# Shaping a nanobody against a pyrin domain-containing protein

The target is a pyrin domain-containing protein from Pomacentridae.

Target sequence, possibly a single domain of the protein: MTTPKEILLRTLEELGKEEFDKFKWYLNQEGVLEDFKSIPKSRLEDANRVNTVDQMVQINGTTNAIKVTEKVLMKMNKIELVRKISRTIKECTGK

Starting nanobody, numbered sequentially rather than by an antibody scheme: EVQLQASGGGLVQAGGSLRLSCAASGSVLAPLYEAWYRQSPGKERELVAKSVFGDTTYADSVKGRFTISNDAAKNTVDLQMNSLKPEDTAVYYCNALAYIEDSSDYSQVDVWGQGTQVTVSS

Here is the predicted structure of the unmutated complex.
Amino acid sequence: MTTPKEILLRTLEELGKEEFDKFKWYLNQEGVLEDFKSIPKSRLEDANRVNTVDQMVQINGTTNAIKVTEKVLMKMNKIELVRKISRTIKECTGK
Amino acid sequence: EVQLQASGGGLVQAGGSLRLSCAASGSVLAPLYEAWYRQSPGKERELVAKSVFGDTTYADSVKGRFTISNDAAKNTVDLQMNSLKPEDTAVYYCNALAYIEDSSDYSQVDVWGQGTQVTVSS
């Protein structure tokens, strides 16, 4: 059974190094994510994709980690990747 | 259940204007992405205009002539089309990626409206 964390990890694996660094930069920005908690730089600066997924879930919870990921990806103009997340979650949950 | 309904198409002479509107029904949406696409016969569907958190982007062929806008209070996404050309003749489709408001669960939807025909005569 594919978990939400595994879906997020596969999503971050679609990003190249520069894109992933930018993704982490967005996670640290105050006010950019509105109602979601930002992640302190100390938790992100040497974090790999697995660590980053864990941090997102730990700080915001599973449902909000998905929303945070989608919001950041939209700011990065990764619209098709966001569509893929939505489809994958619906396929795994039947929603 | 969320549905989008596109309206405002019709027949117009070259140089004229039309305003397309896309309304959501059912639930109130919190958009991530709102867009208008079009499809001419024998061609693939193409992006015309998009809005991502208020940042708008347009296809080169419509820049300066078309404007995408939204009204969150009315839950509509509009496309103002000015200086229309015969090449703009197509079926226009709206699309939204959005969360459903007041849902406690993951509630992202990717919805498409029915097309509305725009025909620009020379």

All structures and binding effects described here are computed, not measured.

## CDR1, CDR2 and their CDR3 neighbours

With F53Y and N95V, is binding tightened or loosened? The binder's Phe53, in CDR2, rests against target Lys71, Met74 and Lys75, while its Asn95, in CDR3, hydrogen-bonds to target Arg83.

Greatly loosened, by the look of the prediction, which finds no reliable bound arrangement. Valine cannot replace the asparagine's side-chain hydrogen bond, and tyrosine adds a hydroxyl to a packing contact, so either could be responsible. The starting design remains the current lead.

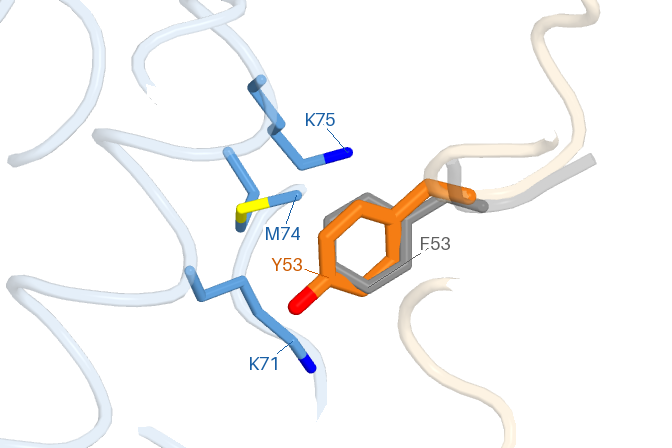
F53Y overlaid on the starting pose near target Lys71, Met74 and Lys75, with the old side chain gray, the new one orange and target residues blue. The close-ups each come from a single predicted structure, whose polar contacts are dashed; the text goes by what most predictions agree on, which may be fewer bonds.

What do Y33V and L97E do to binding? The binder's Tyr33, in CDR1, covers target Met74 and Ile79, and its Leu97, in CDR3, lies against target Val82 and Arg83.

They are predicted to impair it severely. Glutamate might seem a match for arginine, but placing a charge beside valine while shrinking the tyrosine probably costs hydrophobic packing.

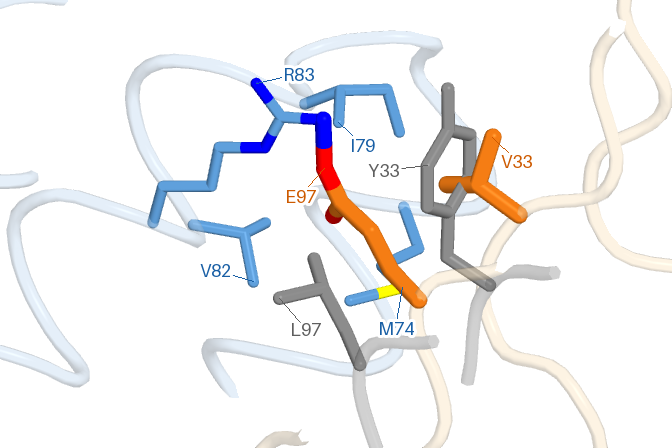
Y33V and L97E beside target Met74, Ile79, Val82 and Arg83.

Is binding increased, decreased or unchanged by Y33D and Q108Y? The binder's Tyr33 contacts target Met74 and Ile79, and its Gln108, in CDR3, hydrogen-bonds to target Glu70 and Ser86.

Sharply decreased, as modelled. Aspartate is likely a poor partner for nonpolar side chains, and a rigid ring may not fit where glutamine sits.

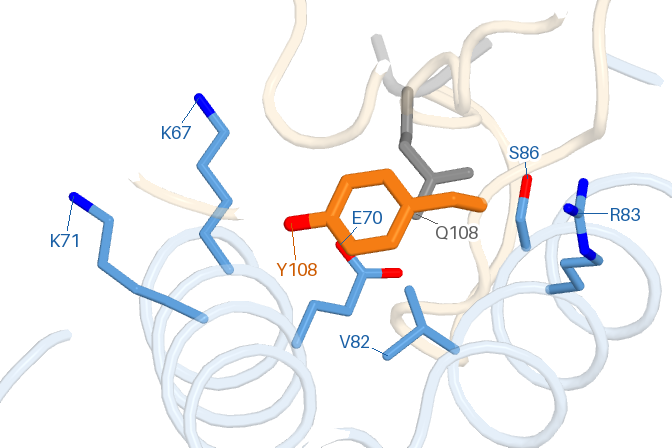
Q108Y overlaid on the starting pose near target Glu70, Val82, Arg83 and Ser86.

What affinity change is expected from L32W and F53W? The binder's Leu32, in CDR1, only grazes target Glu70, Lys71 and Met74, while its Phe53 leans on target Lys71, Met74 and Lys75.

A large decrease, with no dependable placement on the target. Two tryptophans may be too bulky for the same short stretch of helix.

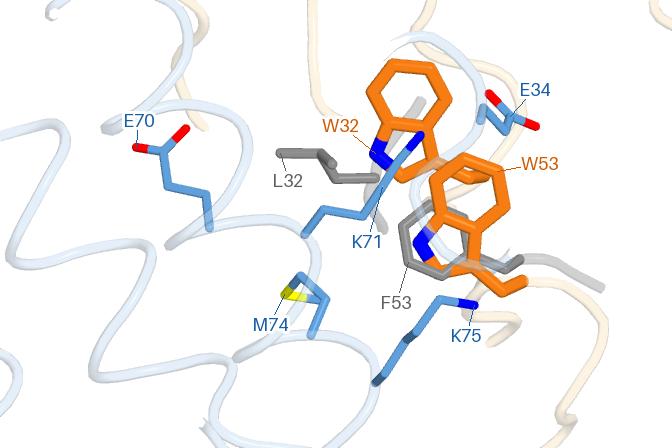
L32W and F53W overlaid on the starting pose near target Glu70, Lys71, Met74 and Lys75.

## CDR3 around Tyr106

How do D105Q and Y106L affect affinity? The binder's Asp105 brushes target Thr63 and Lys67. Its Tyr106 nestles against target Ile66, Glu70 and Ile89 and hydrogen-bonds to that glutamate.

Predicted affinity decreases steeply. Leucine stays hydrophobic but gives up the hydrogen bond, and glutamine removes a negative charge near a lysine. Either loss might matter in this version of the loop.

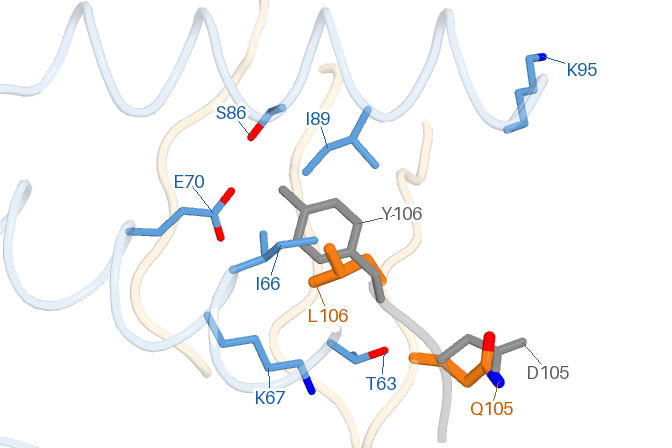
D105Q and Y106L among target Thr63, Ile66, Lys67, Glu70 and Ile89.

What is the binding outcome of Y106S and D110E? The binder's Tyr106 spans target Ile66, Glu70 and Ile89, and its Asp110, later in CDR3, forms a salt bridge with target Arg83.

A large computed reduction. Serine is probably too small to cover the isoleucines. Glutamate preserves the charge at 110, although its extra length could misalign the salt bridge.

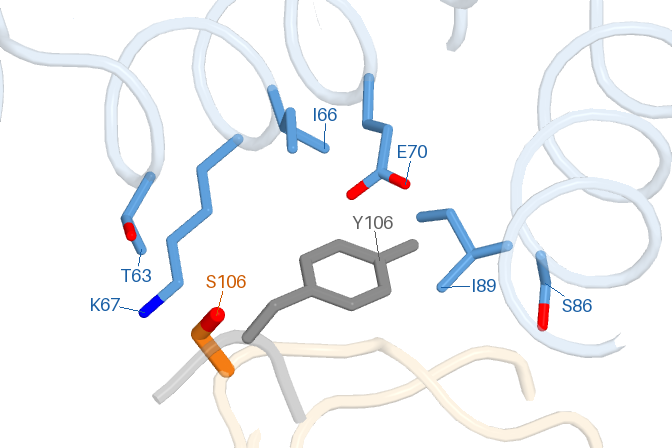
Y106S facing target Ile66, Glu70 and Ile89.

Do L32V and Y106E tighten or loosen binding? The binder's Leu32 lightly touches target Glu70, Lys71 and Met74, while its Tyr106 bonds to Glu70 and contacts target Ile66 and Ile89.

They loosen it a great deal, going by the model. The new glutamate would face nonpolar side chains and another acid, a plausible penalty, though the shorter residue at 32 may contribute.

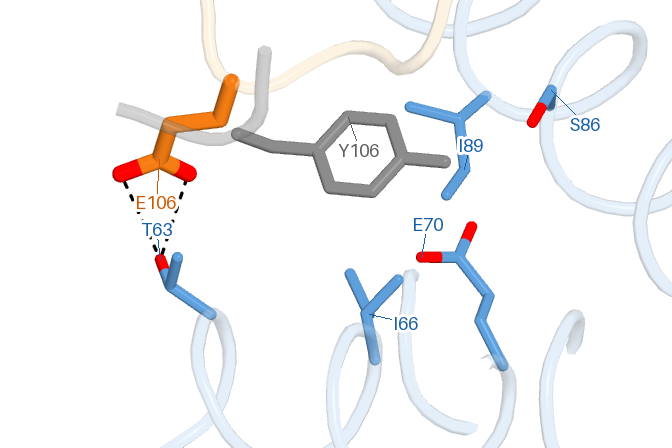
Y106E beside target Ile66, Glu70 and Ile89.

What happens to binding with Y99M and Y106P? Both binder tyrosines hydrogen-bond from CDR3 to target Glu70, with Tyr99 also lying along target Lys67 and Tyr106 against target Ile66 and Ile89.

Modelled binding is badly impaired. Neither replacement offers the glutamate a hydroxyl, and proline may also distort the loop's backbone.

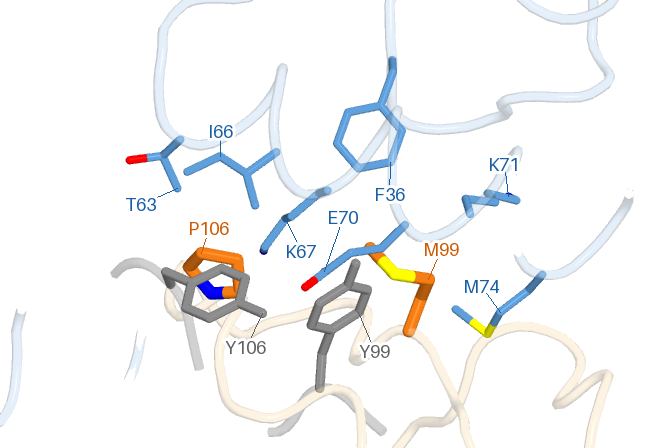
Y99M and Y106P near target Ile66, Lys67 and Glu70.

Do L32I and Y106V increase binding, decrease it or leave it alone? The binder's Leu32 skims target Glu70, Lys71 and Met74, and its Tyr106 engages target Ile66, Glu70 and Ile89.

They decrease it heavily in the prediction. Leucine to isoleucine is a mild substitution at a marginal contact, so valine's short reach is the likelier cause, though neither is tested alone.

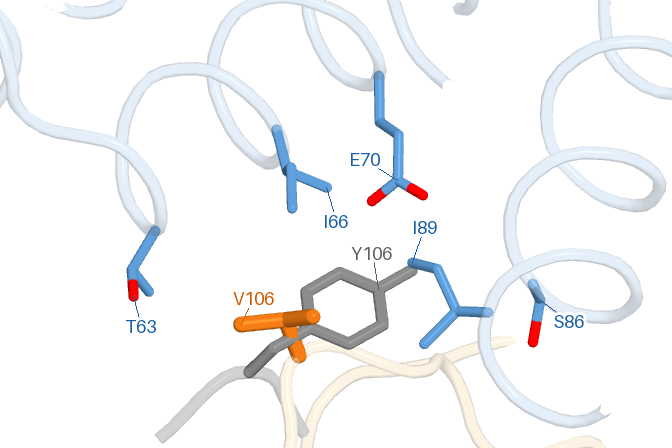
Y106V opposite target Ile66, Glu70 and Ile89.

What is the expected affinity change for the variant with Y106L and D110N? The binder's Tyr106 meets target Ile66, Glu70 and Ile89, and its Asp110 pairs with target Arg83.

A steep decrease. Asparagine keeps roughly the shape of aspartate without its charge, so the variant presumably forfeits the salt bridge along with the tyrosine's hydrogen bond.

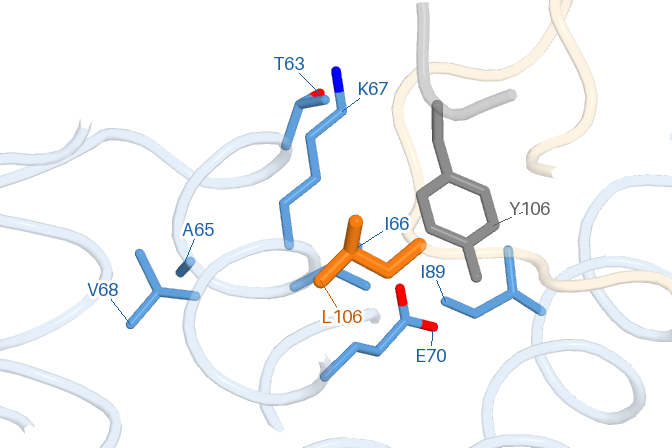
Y106L overlaid on the starting pose near target Thr63, Ile66, Glu70 and Ile89.

## Around target Met74 and Arg83

How does affinity respond to V52Y and D110T? The binder's Val52, in CDR2, sits on target Met74, and its Asp110 balances the charge of target Arg83.

Computed affinity falls sharply. Tyrosine may crowd a space that suits compact valine, and neutral threonine cannot form a salt bridge.

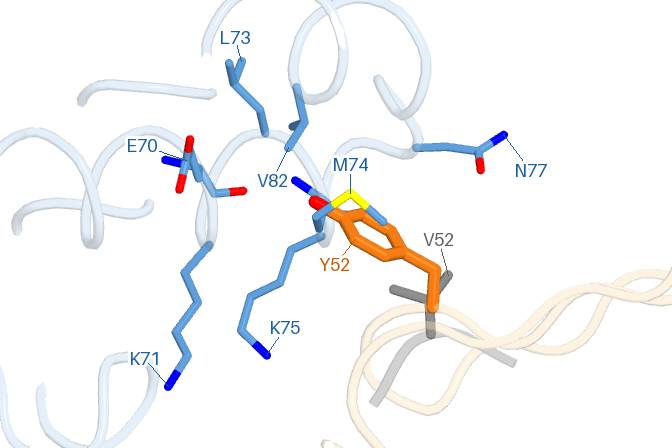
V52Y overlaid on the starting pose near target Lys71, Met74, Lys75 and Asn77.

What is the outcome for binding with L32Y and L97Y? The binder's Leu32 just reaches target Glu70, Lys71 and Met74, while its Leu97 presses on target Val82 and Arg83.

A major predicted reduction, perhaps because the rings need more room than the leucines. Like every variant so far, this one has no trustworthy bound structure to confirm the explanation. The starting design is still the current lead.

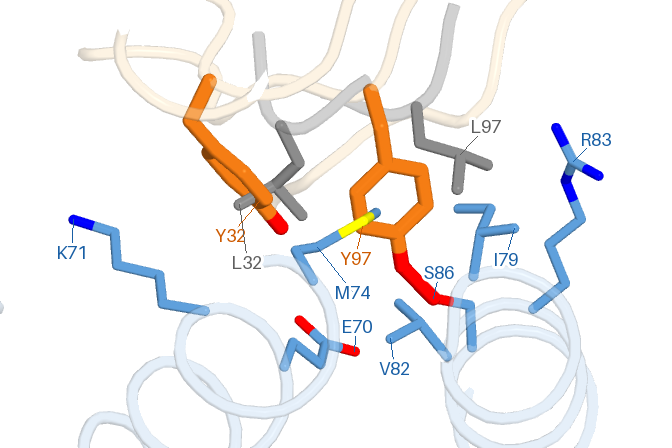
L32Y and L97Y with target Glu70, Lys71, Met74, Val82 and Arg83.

With F53L and Q108S, is binding tightened or loosened? The binder's Phe53 lies across target Lys71, Met74 and Lys75, and its Gln108 hydrogen-bonds to target Glu70 and Ser86.

Tightened, by the look of the model, and this variant becomes the current lead. Leu53 keeps the contacts with target Met74 and Lys75. Ser108 still bonds to target Glu70, and makes backbone hydrogen bonds with both Glu70 and Ser86.

Elsewhere, the binder's Leu32 settles onto target Met74, and its Asp110 adds packing against target Arg83. Its Tyr106 gains target Thr63 but loses both its packing and its hydrogen bond with Glu70, so that bond appears dispensable here. Smaller side chains may let the loops seat more closely, though the credit cannot be divided between the substitutions.

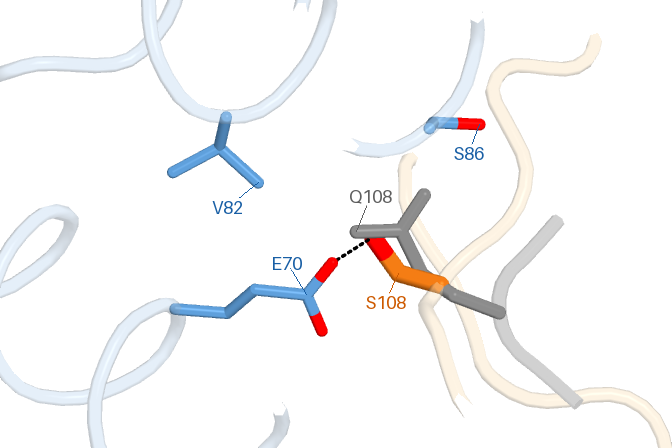
Q108S beside target Glu70, Val82 and Ser86.

## CDR3 and the rim of the site

What do S108G and D110S do to the current lead's binding? The binder's Ser108 bonds to target Glu70 and Ser86. Its Asp110 rests against target Arg83 in a salt bridge and shares a backbone hydrogen bond with Ser86.

They are predicted to impair it greatly, leaving no convincing complex, and neither is kept. Serine cannot replace the charge at 110, and glycine may make the loop too flexible.

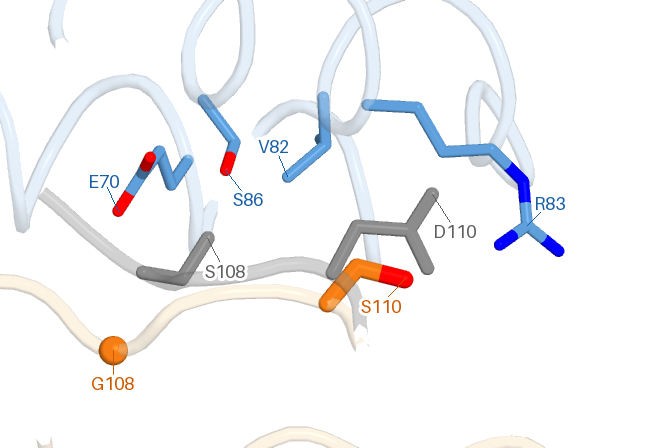
S108G and D110S overlaid on the current lead's pose near target Glu70, Val82, Arg83 and Ser86.

Is binding increased, decreased or unchanged with Y106I and S107H? The binder's Tyr106 now contacts target Pro4, Thr63, Ile66 and Ile89, and its Ser107 also touches Ile89.

About unchanged in the prediction, so the current lead stays. Ile106 retains target Thr63 and Ile66, while His107 covers target Ile89. With the tyrosine's hydrogen bond already gone, another hydrophobic residue may suffice at 106. Alternatively, a gain from histidine could be masking a loss from isoleucine.

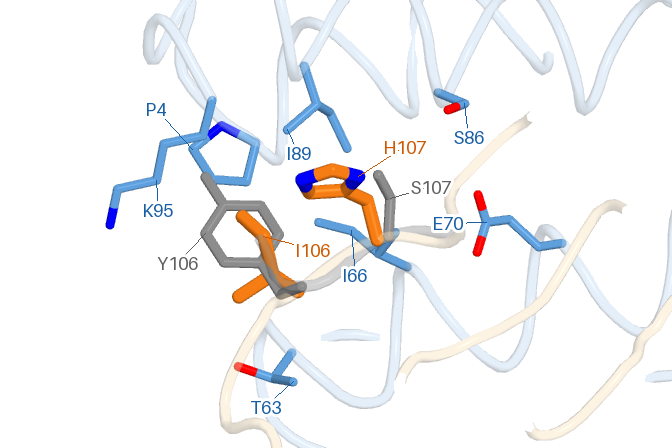
Y106I and S107H among target Pro4, Thr63, Ile66 and Ile89.

What change in affinity is expected with Y99D and Y106H? The binder's Tyr99 flanks target Lys67 and bonds to target Glu70, while its Tyr106 touches target Pro4, Thr63, Ile66 and Ile89.

A large decrease, with no credible docking, and the variant is dropped. Aspartate likely puts a repelling charge near the glutamate, and histidine may be too polar for the isoleucines.

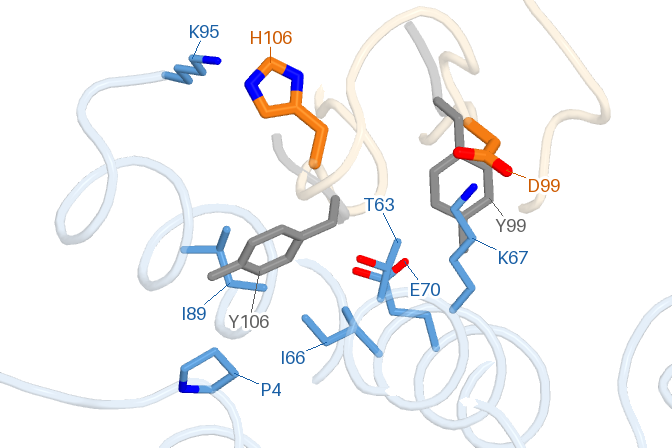
Y99D and Y106H near target Thr63, Ile66, Lys67, Glu70 and Ile89.

What effect do S107H and S108A have on affinity? The binder's Ser107 lies against target Ile89, and its Ser108 bonds to target Glu70 on top of backbone hydrogen bonds with Glu70 and Ser86.

Predicted affinity increases, and both substitutions join the current lead. His107 stays on target Ile89, and Ala108 preserves the backbone bonds, suggesting that the serine hydroxyl is unnecessary. The binder's Leu32 also gains contact with target Lys71, and its Val52 with target Ile79. Histidine may offer more packing surface, or alanine may be easier to bury, but no variant isolates either.

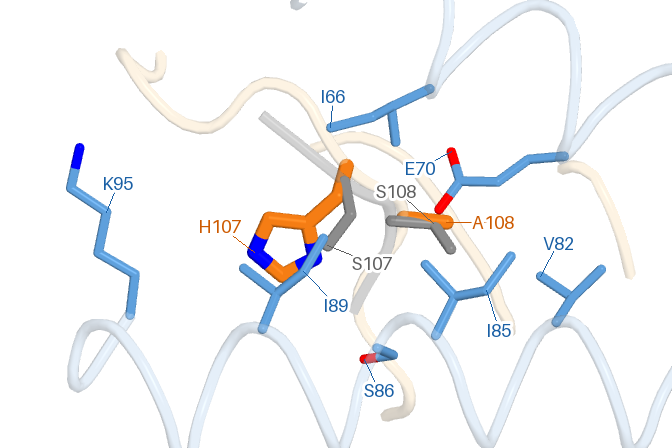
S107H and S108A beside target Glu70, Ser86 and Ile89.

What is the binding outcome of A30K and D105Y? The binder's Ala30, in CDR1, has no lasting contact with the target, and its Asp105 only brushes target Lys95.

A computed improvement, and both are carried forward. Lys30 finds no steady partner either, but Tyr105 lies against target Lys95, which also gains a hydrogen bond with the binder's Ser104. The binder's His107 adds contact with target Ser86, while its Leu32 leaves target Lys71. A ring along the lysine's hydrocarbon stem is the likelier explanation, although an effect of Lys30 cannot be excluded.

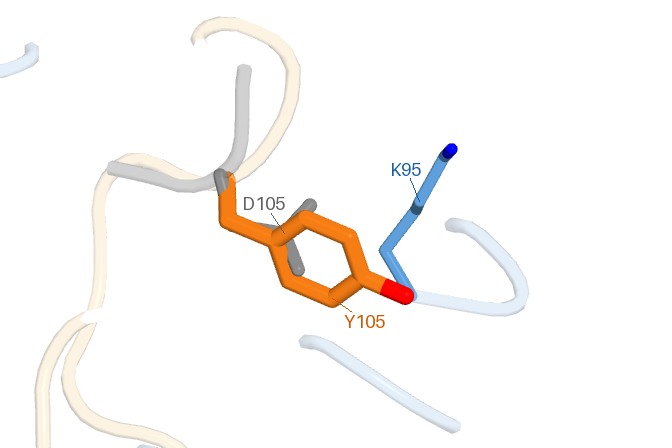
D105Y next to target Lys95.

## The whole interface

This last variant is the best overall. It carries A30K, F53L, D105Y, S107H and Q108A, and is predicted to bind far better than the starting design, in a confidently modelled complex.

Final sequence: EVQLQASGGGLVQAGGSLRLSCAASGSVLKPLYEAWYRQSPGKERELVAKSVLGDTTYADSVKGRFTISNDAAKNTVDLQMNSLKPEDTAVYYCNALAYIEDSSYYHAVDVWGQGTQVTVSS

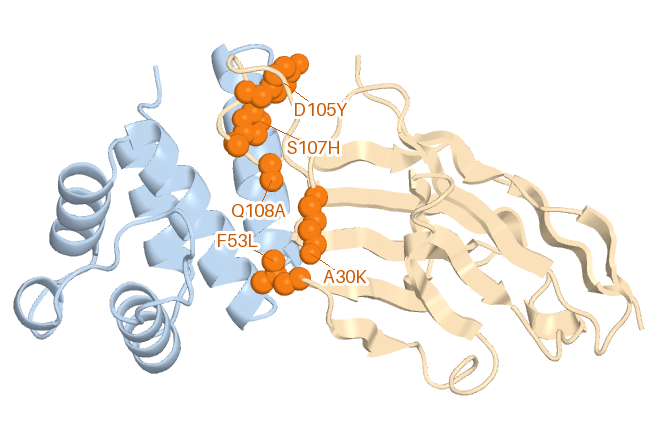
The final complex, with the target pale blue, the binder pale orange and the side chains that differ from the start as orange spheres.

What does this target want from a binder?

The predictions favor hydrophobic cover for its helices. The binder's Leu32, Tyr33, Val52 and Leu53 gather around target Met74, with Tyr33 and Val52 extending to target Ile79, and its Leu97 covers target Val82 and Arg83. Binder position 106 suits a sizeable hydrophobic residue against target Thr63 and Ile66: tyrosine, or isoleucine when Leu53, His107 and Ser108 accompany it.

They also favor keeping the polar partners. Target Arg83 takes a salt bridge from the binder's Asp110 and hydrogen bonds from its Asn95 and framework Tyr37. The binder's Tyr99 bonds to target Glu70, and its Lys50 to target Asn77. The preferred CDR3 combines a small residue at 108, allowing backbone bonds with target Glu70 and Ser86, with His107 against target Ile89 and Tyr105 against target Lys95.

The predictions discourage bulkier aromatics at binder positions 32, 52, 53, 97 and 108, acids at 33, 97, 99 and 106, and replacing Asp110. Because every substitution is tested in a pair, these cautions apply most firmly to the combinations tried.